Residue replacements in a nanobody aimed at an antibiotic biosynthesis monooxygenase

The target is an antibiotic biosynthesis monooxygenase from Phnomibacter, and the sequence shown may be only one domain of it.

Target sequence: MQPLTRVVKLTLMPEHIEAFRQIFQEHKQHIAAFEGCLELNAYQDNQEPHVFFTISRWSHTQALDNYRYSEFFKLLWSRVKPMFAAKAVAHSMTVV

Starting nanobody sequence: EVQLVESGGGLVQAGGSLRLSCVASGIDISKSATAWYRQPPGNERDWVATIAGSSIGYADSVKGRFTVSRDNAKNTLYLQMNSLEPEDTATYYCWDLLYIIWGQGTLVTVSS

Co-folded model of the target and the binder:
């Protein structure tokens, strides 16, 4: 099985920046506790503080899919999606 | 108004058990993600367990000893704590994802 990296760019409405930080901090440990999650962090763009990137590493594709299709993810996404100023952009990538 | 109220904390001997309750009002916990956190004295608040639909997650430090559950008819989240250790001493908080709210906390003290 091949490990993969998942990058998600999130563009937030400025009034939601602090709420997003709190939500991520409060859920980081639960996301990281999914079987096969090897690493998870969020990063704020230094020049555009309303832009965030989440970067996670997963042991294999099914592990990421188990998280993405979970009831937990559906609820999390429903809470954060209204905060976005632009459509989220995601890539699943393999080390070269 | 959304409110979470914890109860069931107290003093317990190491090796003992305790069950915490978190009663929710103004929110249907069957349609939310609800979690337990704890704050040991003088330390940061740590995640303990989350329940969201059929998804349940536990921190490594409590796996096999703690069980989170809920009773949807009573709109109540539970944390069953078994094989308690002095390191489990903390104020335990209930938390909800959709409303981003905390309860007031309930103190658990585990004596050796």
């Amino acid at each position: 099985m091949q490990p993969l990296t998942r990058v998600v760019k999130l563009t937030l409405m400025p009034e939601h920046i602090e709420a997003f930080r709190q939500i991520f901090q409060e859920h980081k440990q639960h996301i990281a506790a999914f079987e096969g999650c090897l690493e998870l962090n969020a990063y704020q763009d230094n020049q555009e503080p309303h832009v965030f990137f989440t970067i996670s590493r997963w042991s294999h594709t099914q592990a990421l899919d188990n998280y993405r299709y979970s009831e937990f993810f559906k609820l999390l996404w429903s809470r954060v999606k209204p905060m976005f100023a632009a459509k989220a952009v995601a890539h699943s990538m393999t080390v070269v | 108004e959304v409110q979470l109220v914890e109860s069931g904390g107290g003093l317990v001997q190491a090796g003992g058990s305790l069950r915490l309750s978190c009663v929710a009002s103004g929110i249907d916990i069957s349609k939310s993600a609800t979690a337990w956190y704890r704050q040991p004295p003088g330390n940061e608040r740590d995640w303990v367990a989350t329940i969201a639909g059929s998804s349940i997650g536990y921190a490594d430090s409590v796996k096999g000893r703690f069980t989170v559950s809920r009773d949807n008819a009573k709109n109540t989240l539970y944390l069953q704590m078994n094989s308690l250790e002095p390191e489990d001493t903390a104020t335990y908080y209930c938390w909800d994802l959709l409303y981003i709210i905390w309860g007031q906390g309930t103190l658990v003290t585990v004596s050796s």

Residues are numbered sequentially along each chain. Every structure and every effect described here comes from a computer prediction; nobody has measured binding for any of these designs.

The first candidate carries Ile100Met, in the nanobody's CDR3. It is predicted to bind better than the starting design and becomes the best design so far. Ile100 lies against the target's Ile23 and Arg79, both on helices, and Met100 touches the same two residues. The contacts therefore don't account for the gain. One possibility is that methionine's flexible, unbranched chain settles more easily against a surface that is part greasy, part charged.

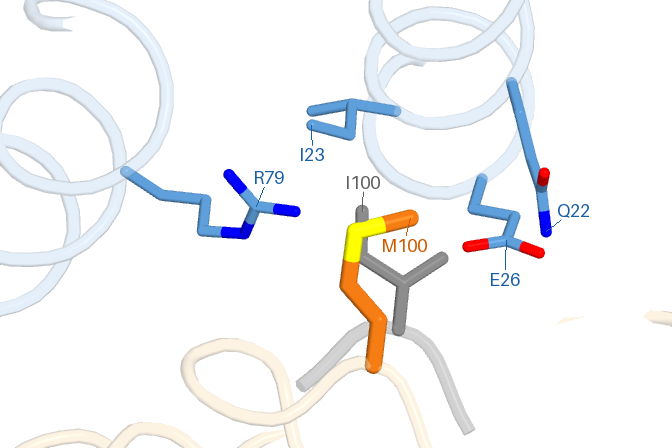
The Ile100Met replacement, with the old side chain in gray, the new one in orange and the target's residues, including Ile23 and Arg79, in blue. These views use one predicted model apiece and draw its polar contacts as dashes; the description keeps to bonds found in a majority of the models.

Ser54Lys, in CDR2, is the next replacement. Predicted binding is about the same, so the best design so far stays as it was. Ser54 makes only slight contact with the target's Glu71. Lys54 lies more fully against that glutamate and adds a hydrogen bond from its own backbone, while the neighboring Ser55 gains contact with the target's Phe72. Opposite charges should attract here, yet the model sees no net benefit, and the contacts don't say what offsets it.

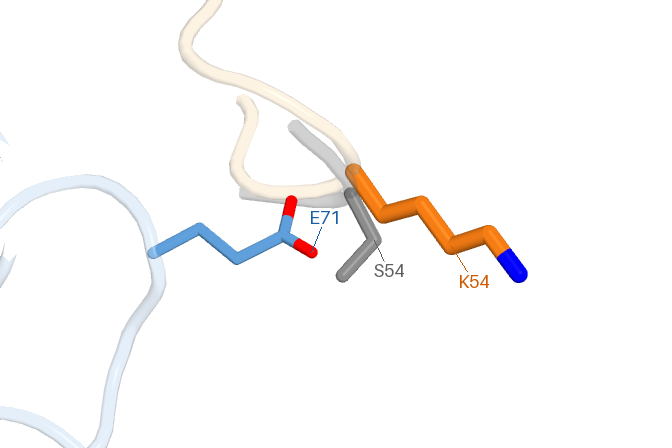
The Ser54Lys replacement beside the target's Glu71.

Another candidate combines Thr50His in CDR2 with Leu97Thr in CDR3. Together they are predicted to weaken binding greatly, and the pair is dropped. Thr50 hydrogen-bonds to the target's His30 and also touches Phe72; Leu97 sits among the target's His27, Leu75, Leu76 and Arg79. The model gives no reliable placement for either new side chain. Threonine is smaller and more polar than leucine, which may suit this largely greasy site poorly, but the two effects can't be separated here.

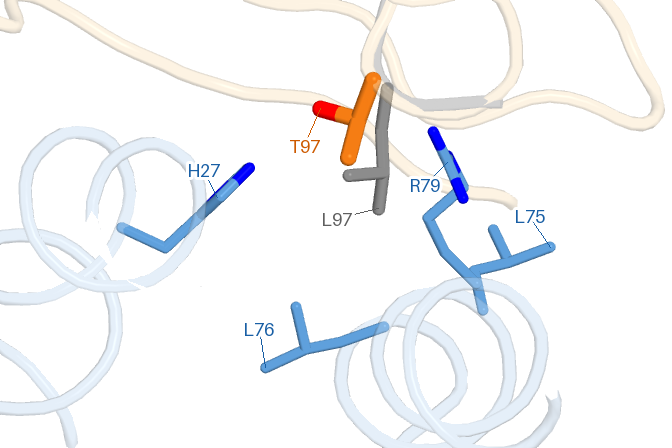
The Leu97Thr replacement, laid onto the earlier design's pose, near the target's His27, Leu75, Leu76 and Arg79.

Ser54Val returns to the CDR2 position beside the target's Glu71. It is predicted to impair binding, and the serine is kept. No trustworthy contacts can be read for Val54. A likely reason is polarity: valine's side chain can't hydrogen-bond, so it has little to offer a charged glutamate.

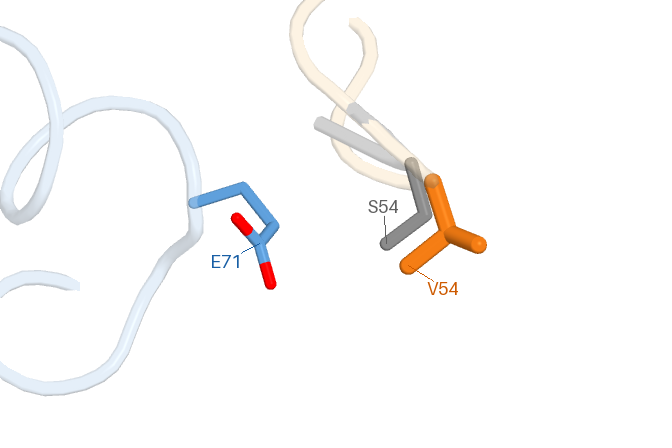
The Ser54Val replacement beside the target's Glu71.

Ile29Leu in CDR1 is paired with Met100Pro in CDR3. This candidate is predicted to bind worse than the best design so far, which is left unchanged. Ile29 has no lasting contact with the target, whereas Met100 rests on the target's Ile23 and Arg79. Neither new residue is placed with confidence. Proline is rigid and shorter than methionine, so it may fill the site less well, though the pairing leaves the cause open.

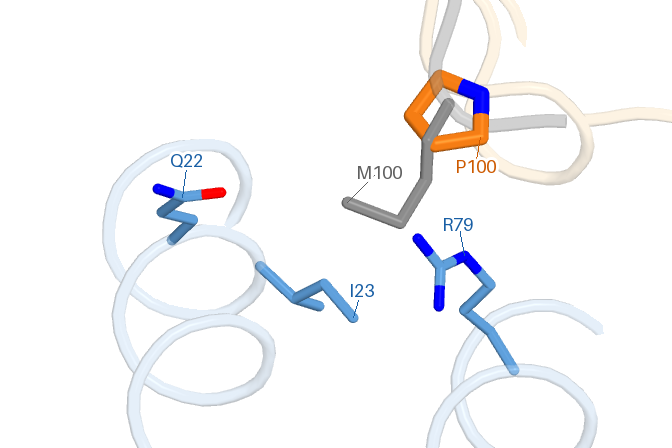
The Met100Pro replacement near the target's Gln22, Ile23 and Arg79.

Thr50Ser and Met100Gln come together in another candidate, and the model expects much weaker binding. Neither is carried forward. Thr50 bonds to the target's His30 and touches Phe72; serine keeps the hydroxyl but lacks the methyl group. Glutamine is close to methionine in length but far more polar, which may be a poor match for the target's Ile23. The new contacts are too uncertain to show which replacement matters more.

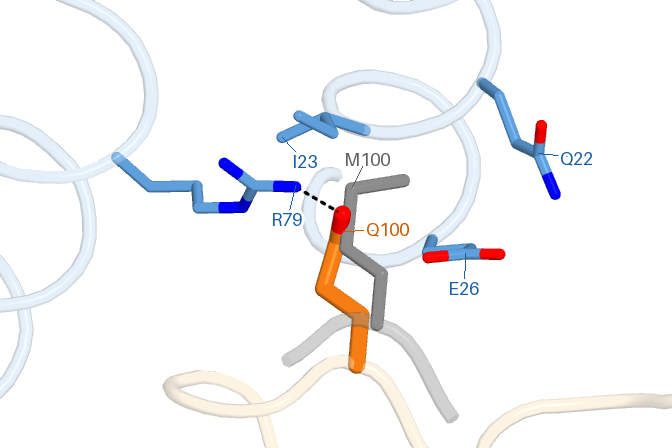
The Met100Gln replacement near the target's Gln22, Ile23, Glu26 and Arg79.

Leu97Met is tested alone, in the middle of CDR3. It is predicted to weaken binding greatly, so Leu97 remains. Leucine and methionine are both greasy, so loss of hydrophobic character can't be the explanation. The difference in shape probably matters where the side chain meets the target's His27, Leu75, Leu76 and Arg79, but the model offers no dependable pose for Met97 to confirm it.

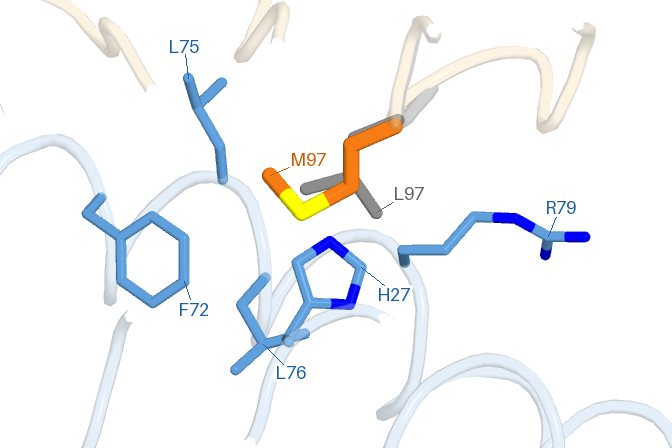
The Leu97Met replacement near the target's His27, Phe72, Leu75, Leu76 and Arg79.

Ser32Asn in CDR1 and Ser55Asn in CDR2 are introduced together. Binding is predicted to be far worse, and both serines stay. Ser32 just grazes the target's Leu75, and Ser55 has light contact with Ser70, Glu71 and Phe72. Asparagine is bulkier and still polar, but neither copy settles into a believable position. The contacts give no explanation, and the blame can't be assigned to one site.

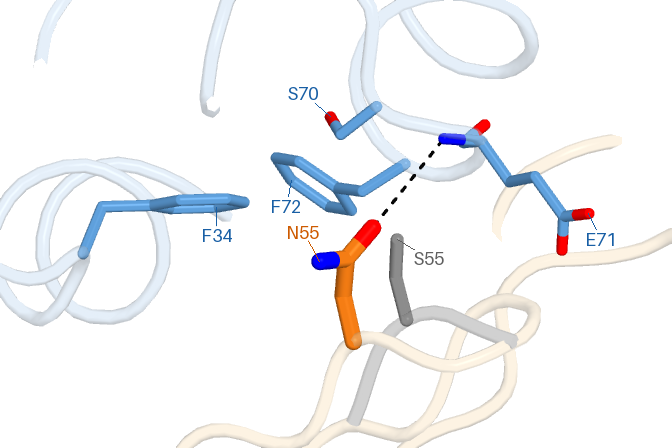
The Ser55Asn replacement near the target's Phe34, Ser70, Glu71 and Phe72.

Ser55Glu places an acidic side chain at that same CDR2 position. It is predicted to strengthen binding by a large margin and becomes the best design so far. Where Ser55 had only light contact, the Glu55 side chain hydrogen-bonds to the backbone of the target's Glu71 and Phe72 and lies against Ser70 and Glu71. It also brings a negative charge close to Glu71's own. The likely balance is that the new hydrogen bonds outweigh this repulsion.

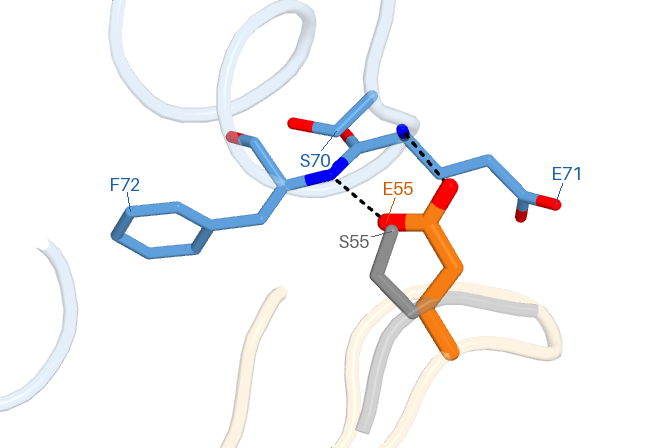
The Ser55Glu replacement near the target's Ser70, Glu71 and Phe72.

Ala52Val enlarges a small CDR2 residue facing the target's Phe72. This candidate is predicted to bind worse and is set aside. Val52 still touches Phe72 and adds contact with the target's Glu71 and Leu75, so more contact does not mean better predicted binding here. The extra bulk may crowd a close fit that alanine allows.

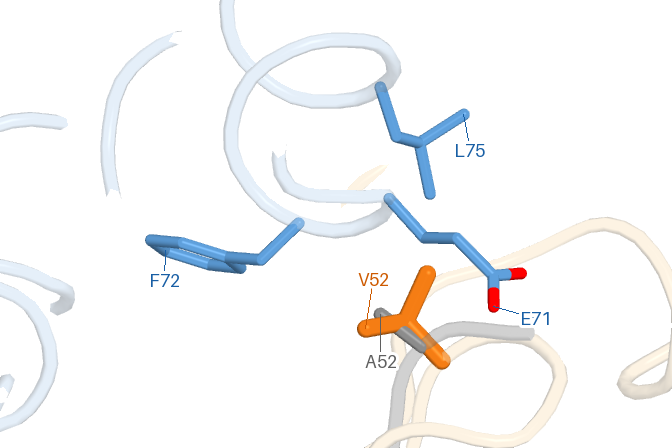
The Ala52Val replacement near the target's Glu71, Phe72 and Leu75.

Met100Tyr puts an aromatic ring at the CDR3 position. Predicted binding drops sharply, and Met100 is retained. In the best design so far, Met100 touches the target's Ala19, Gln22, Ile23 and Arg79. Tyr100 keeps Gln22 and Ile23 and gains a hydrogen bond to Glu26, but gives up Ala19 and Arg79. Elsewhere, Thr50 gains a hydrogen bond to the target's His30, while Ser54 loses one to Glu71 and the backbone of Leu98 loses one to Arg79. The bulky ring probably disturbs more than its new bond repays.

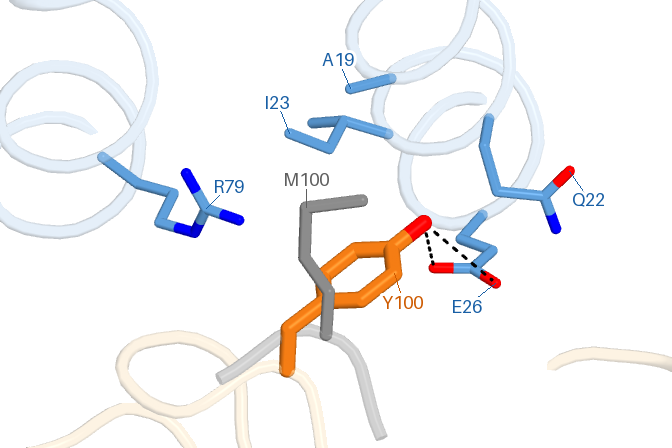
The Met100Tyr replacement near the target's Ala19, Gln22, Ile23, Glu26 and Arg79.

Ala52Met tries a longer, flexible side chain opposite the target's Phe72. It is predicted to impair binding severely, so Ala52 is kept. The model finds no settled pose for Met52. As with valine, added size is the simplest suspect, since both replacements remain hydrophobic.

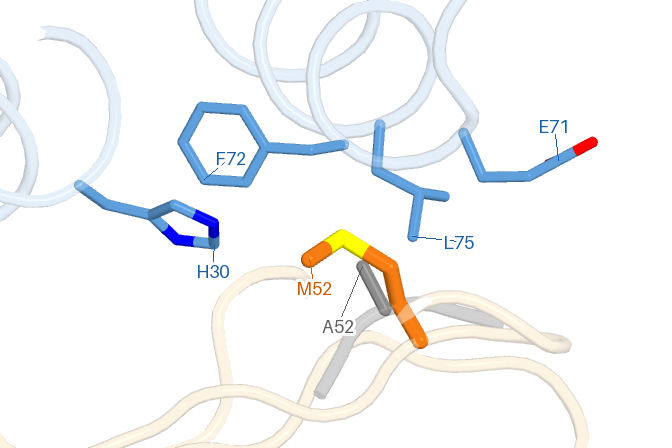
The Ala52Met replacement near the target's His30, Glu71, Phe72 and Leu75.

Gly57Trp in CDR2 is joined by Leu98Ala in CDR3. The pair is predicted to improve binding and forms the new best design so far. Gly57 merely brushes the target's His30; Trp57 spreads over His30, Phe34, Ser70 and Phe72. Ala98 loses the leucine's side-chain contact with Arg79 but keeps the backbone hydrogen bond to it. Glu55 also gives up its contact with Ser70 and its bond to the backbone of Phe72. The broad aromatic surface of Trp57 plausibly helps beside Phe34 and Phe72, but the separate effect of each replacement is unknown.

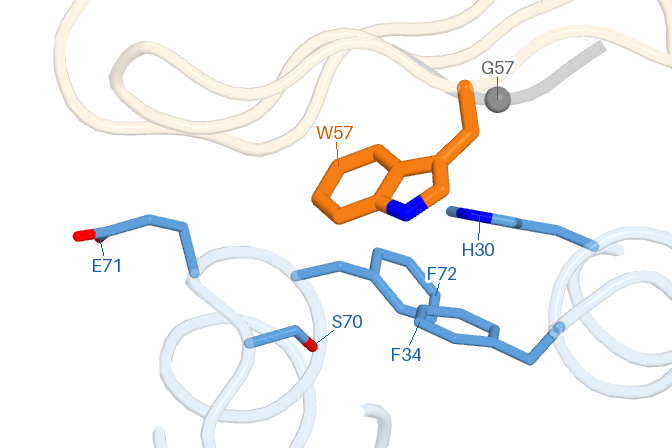
The Gly57Trp replacement near the target's His30, Phe34, Ser70, Glu71 and Phe72.

Trp57Tyr and Met100Thr are then made together. The candidate is predicted to bind far worse, and neither replacement is kept. Tyr57 still reaches the target's His30, Phe34 and Phe72 but no longer Ser70. Thr100 hydrogen-bonds to Arg79 but loses Met100's packing against Ala19, Gln22, Ile23 and Arg79. Trp95 also loses its hydrogen bond to the target's His27. Both new side chains are smaller, so lost surface contact may be part of the cause, in proportions that can't be told.

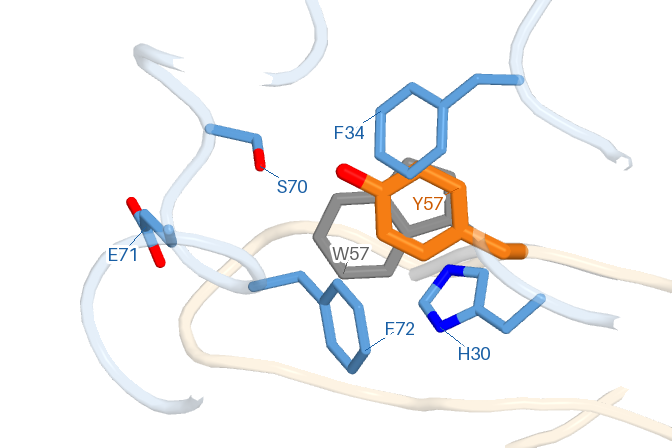
The Trp57Tyr replacement near the target's His30, Phe34, Ser70, Glu71 and Phe72.

Leu97Ile changes only the branching of the side chain in CDR3. Even so, it is predicted to weaken binding greatly, and Leu97 stays. Ile97 still meets the target's His27 and Leu76 and gains Phe72, but loses Leu75, Arg79 and the backbone hydrogen bond to Arg79. Contacts elsewhere shift too: Trp102 gains a hydrogen bond to Glu26, while Ala52 leaves Phe72 and Met100 leaves Ala19. With size and greasiness nearly equal, shape is the likely issue.

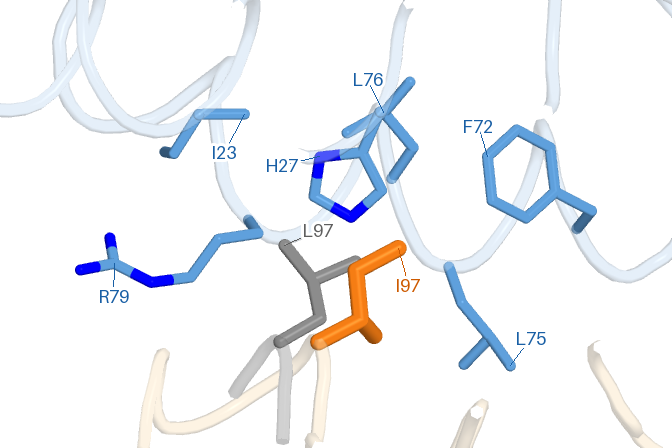
The Leu97Ile replacement near the target's Ile23, His27, Phe72, Leu75, Leu76 and Arg79.

Tyr99Ala trims a large CDR3 side chain. It is predicted to bind better than the best design so far and takes its place. Neither Tyr99 nor Ala99 keeps a steady contact with the target, so the interface doesn't explain the gain. An indirect effect within the nanobody is possible but not shown.

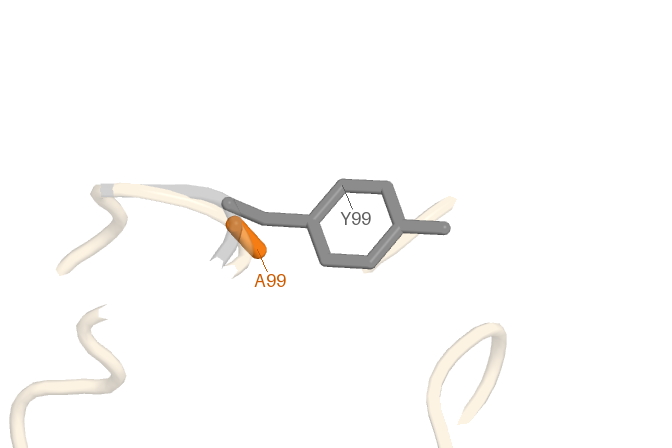
The Tyr99Ala replacement, with no target residue close enough to be drawn.

This is the best design overall, carrying Ile100Met, Ser55Glu, Gly57Trp, Leu98Ala and Tyr99Ala. It is predicted to bind far better than the starting nanobody.

Final nanobody sequence: EVQLVESGGGLVQAGGSLRLSCVASGIDISKSATAWYRQPPGNERDWVATIAGSEIWYADSVKGRFTVSRDNAKNTLYLQMNSLEPEDTATYYCWDLAAMIWGQGTLVTVSS

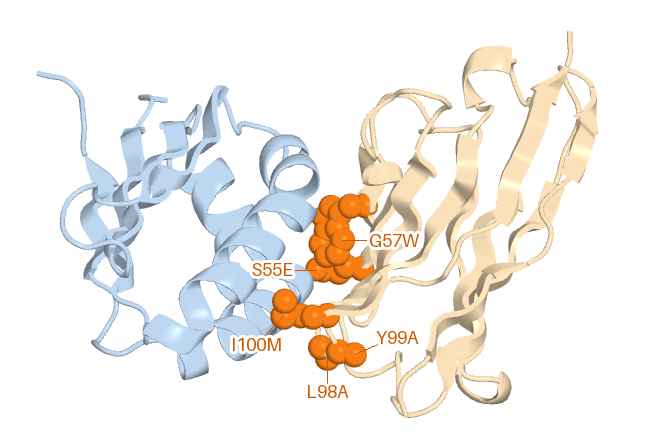
The whole final complex, with the target in pale blue, the nanobody in pale orange and the side chains that differ from the start as orange spheres.

For this target, the predictions favor a nanobody that lays a closely fitted, mostly greasy CDR3 across the helices and anchors CDR2 beside Ser70, Glu71 and Phe72. Position 97 wants leucine: methionine and isoleucine each fail alone, so being hydrophobic is not enough. Position 100 favors methionine over isoleucine. Tyrosine there is predicted to be much worse, while proline, glutamine and threonine appear only in losing pairs.

In CDR2, position 52 should stay small, as both larger hydrophobic residues weaken predicted binding. Position 55 favors glutamate, whose side chain can bond to the target's backbone. Position 54 tolerates lysine without gaining from it, and valine is best avoided. A broad aromatic tryptophan looks useful at 57, although it arrived with Leu98Ala. Keeping Thr50, which bonds to the target's His30, is sensible but less certain, because both of its replacements were tested in pairs.

At position 98, alanine keeps the backbone bond to Arg79, and at 99 a small residue is favored for reasons the contacts don't reveal. Tyr37, Trp47, Trp95 and Trp102 also touch the target's helices, around Glu26, His27 and Gln29. None was varied, so keeping them is a cautious choice rather than a tested lesson. Above all, extra contacts are not a reliable guide: Ala52Val and Met100Tyr both gain some and are still predicted to bind worse.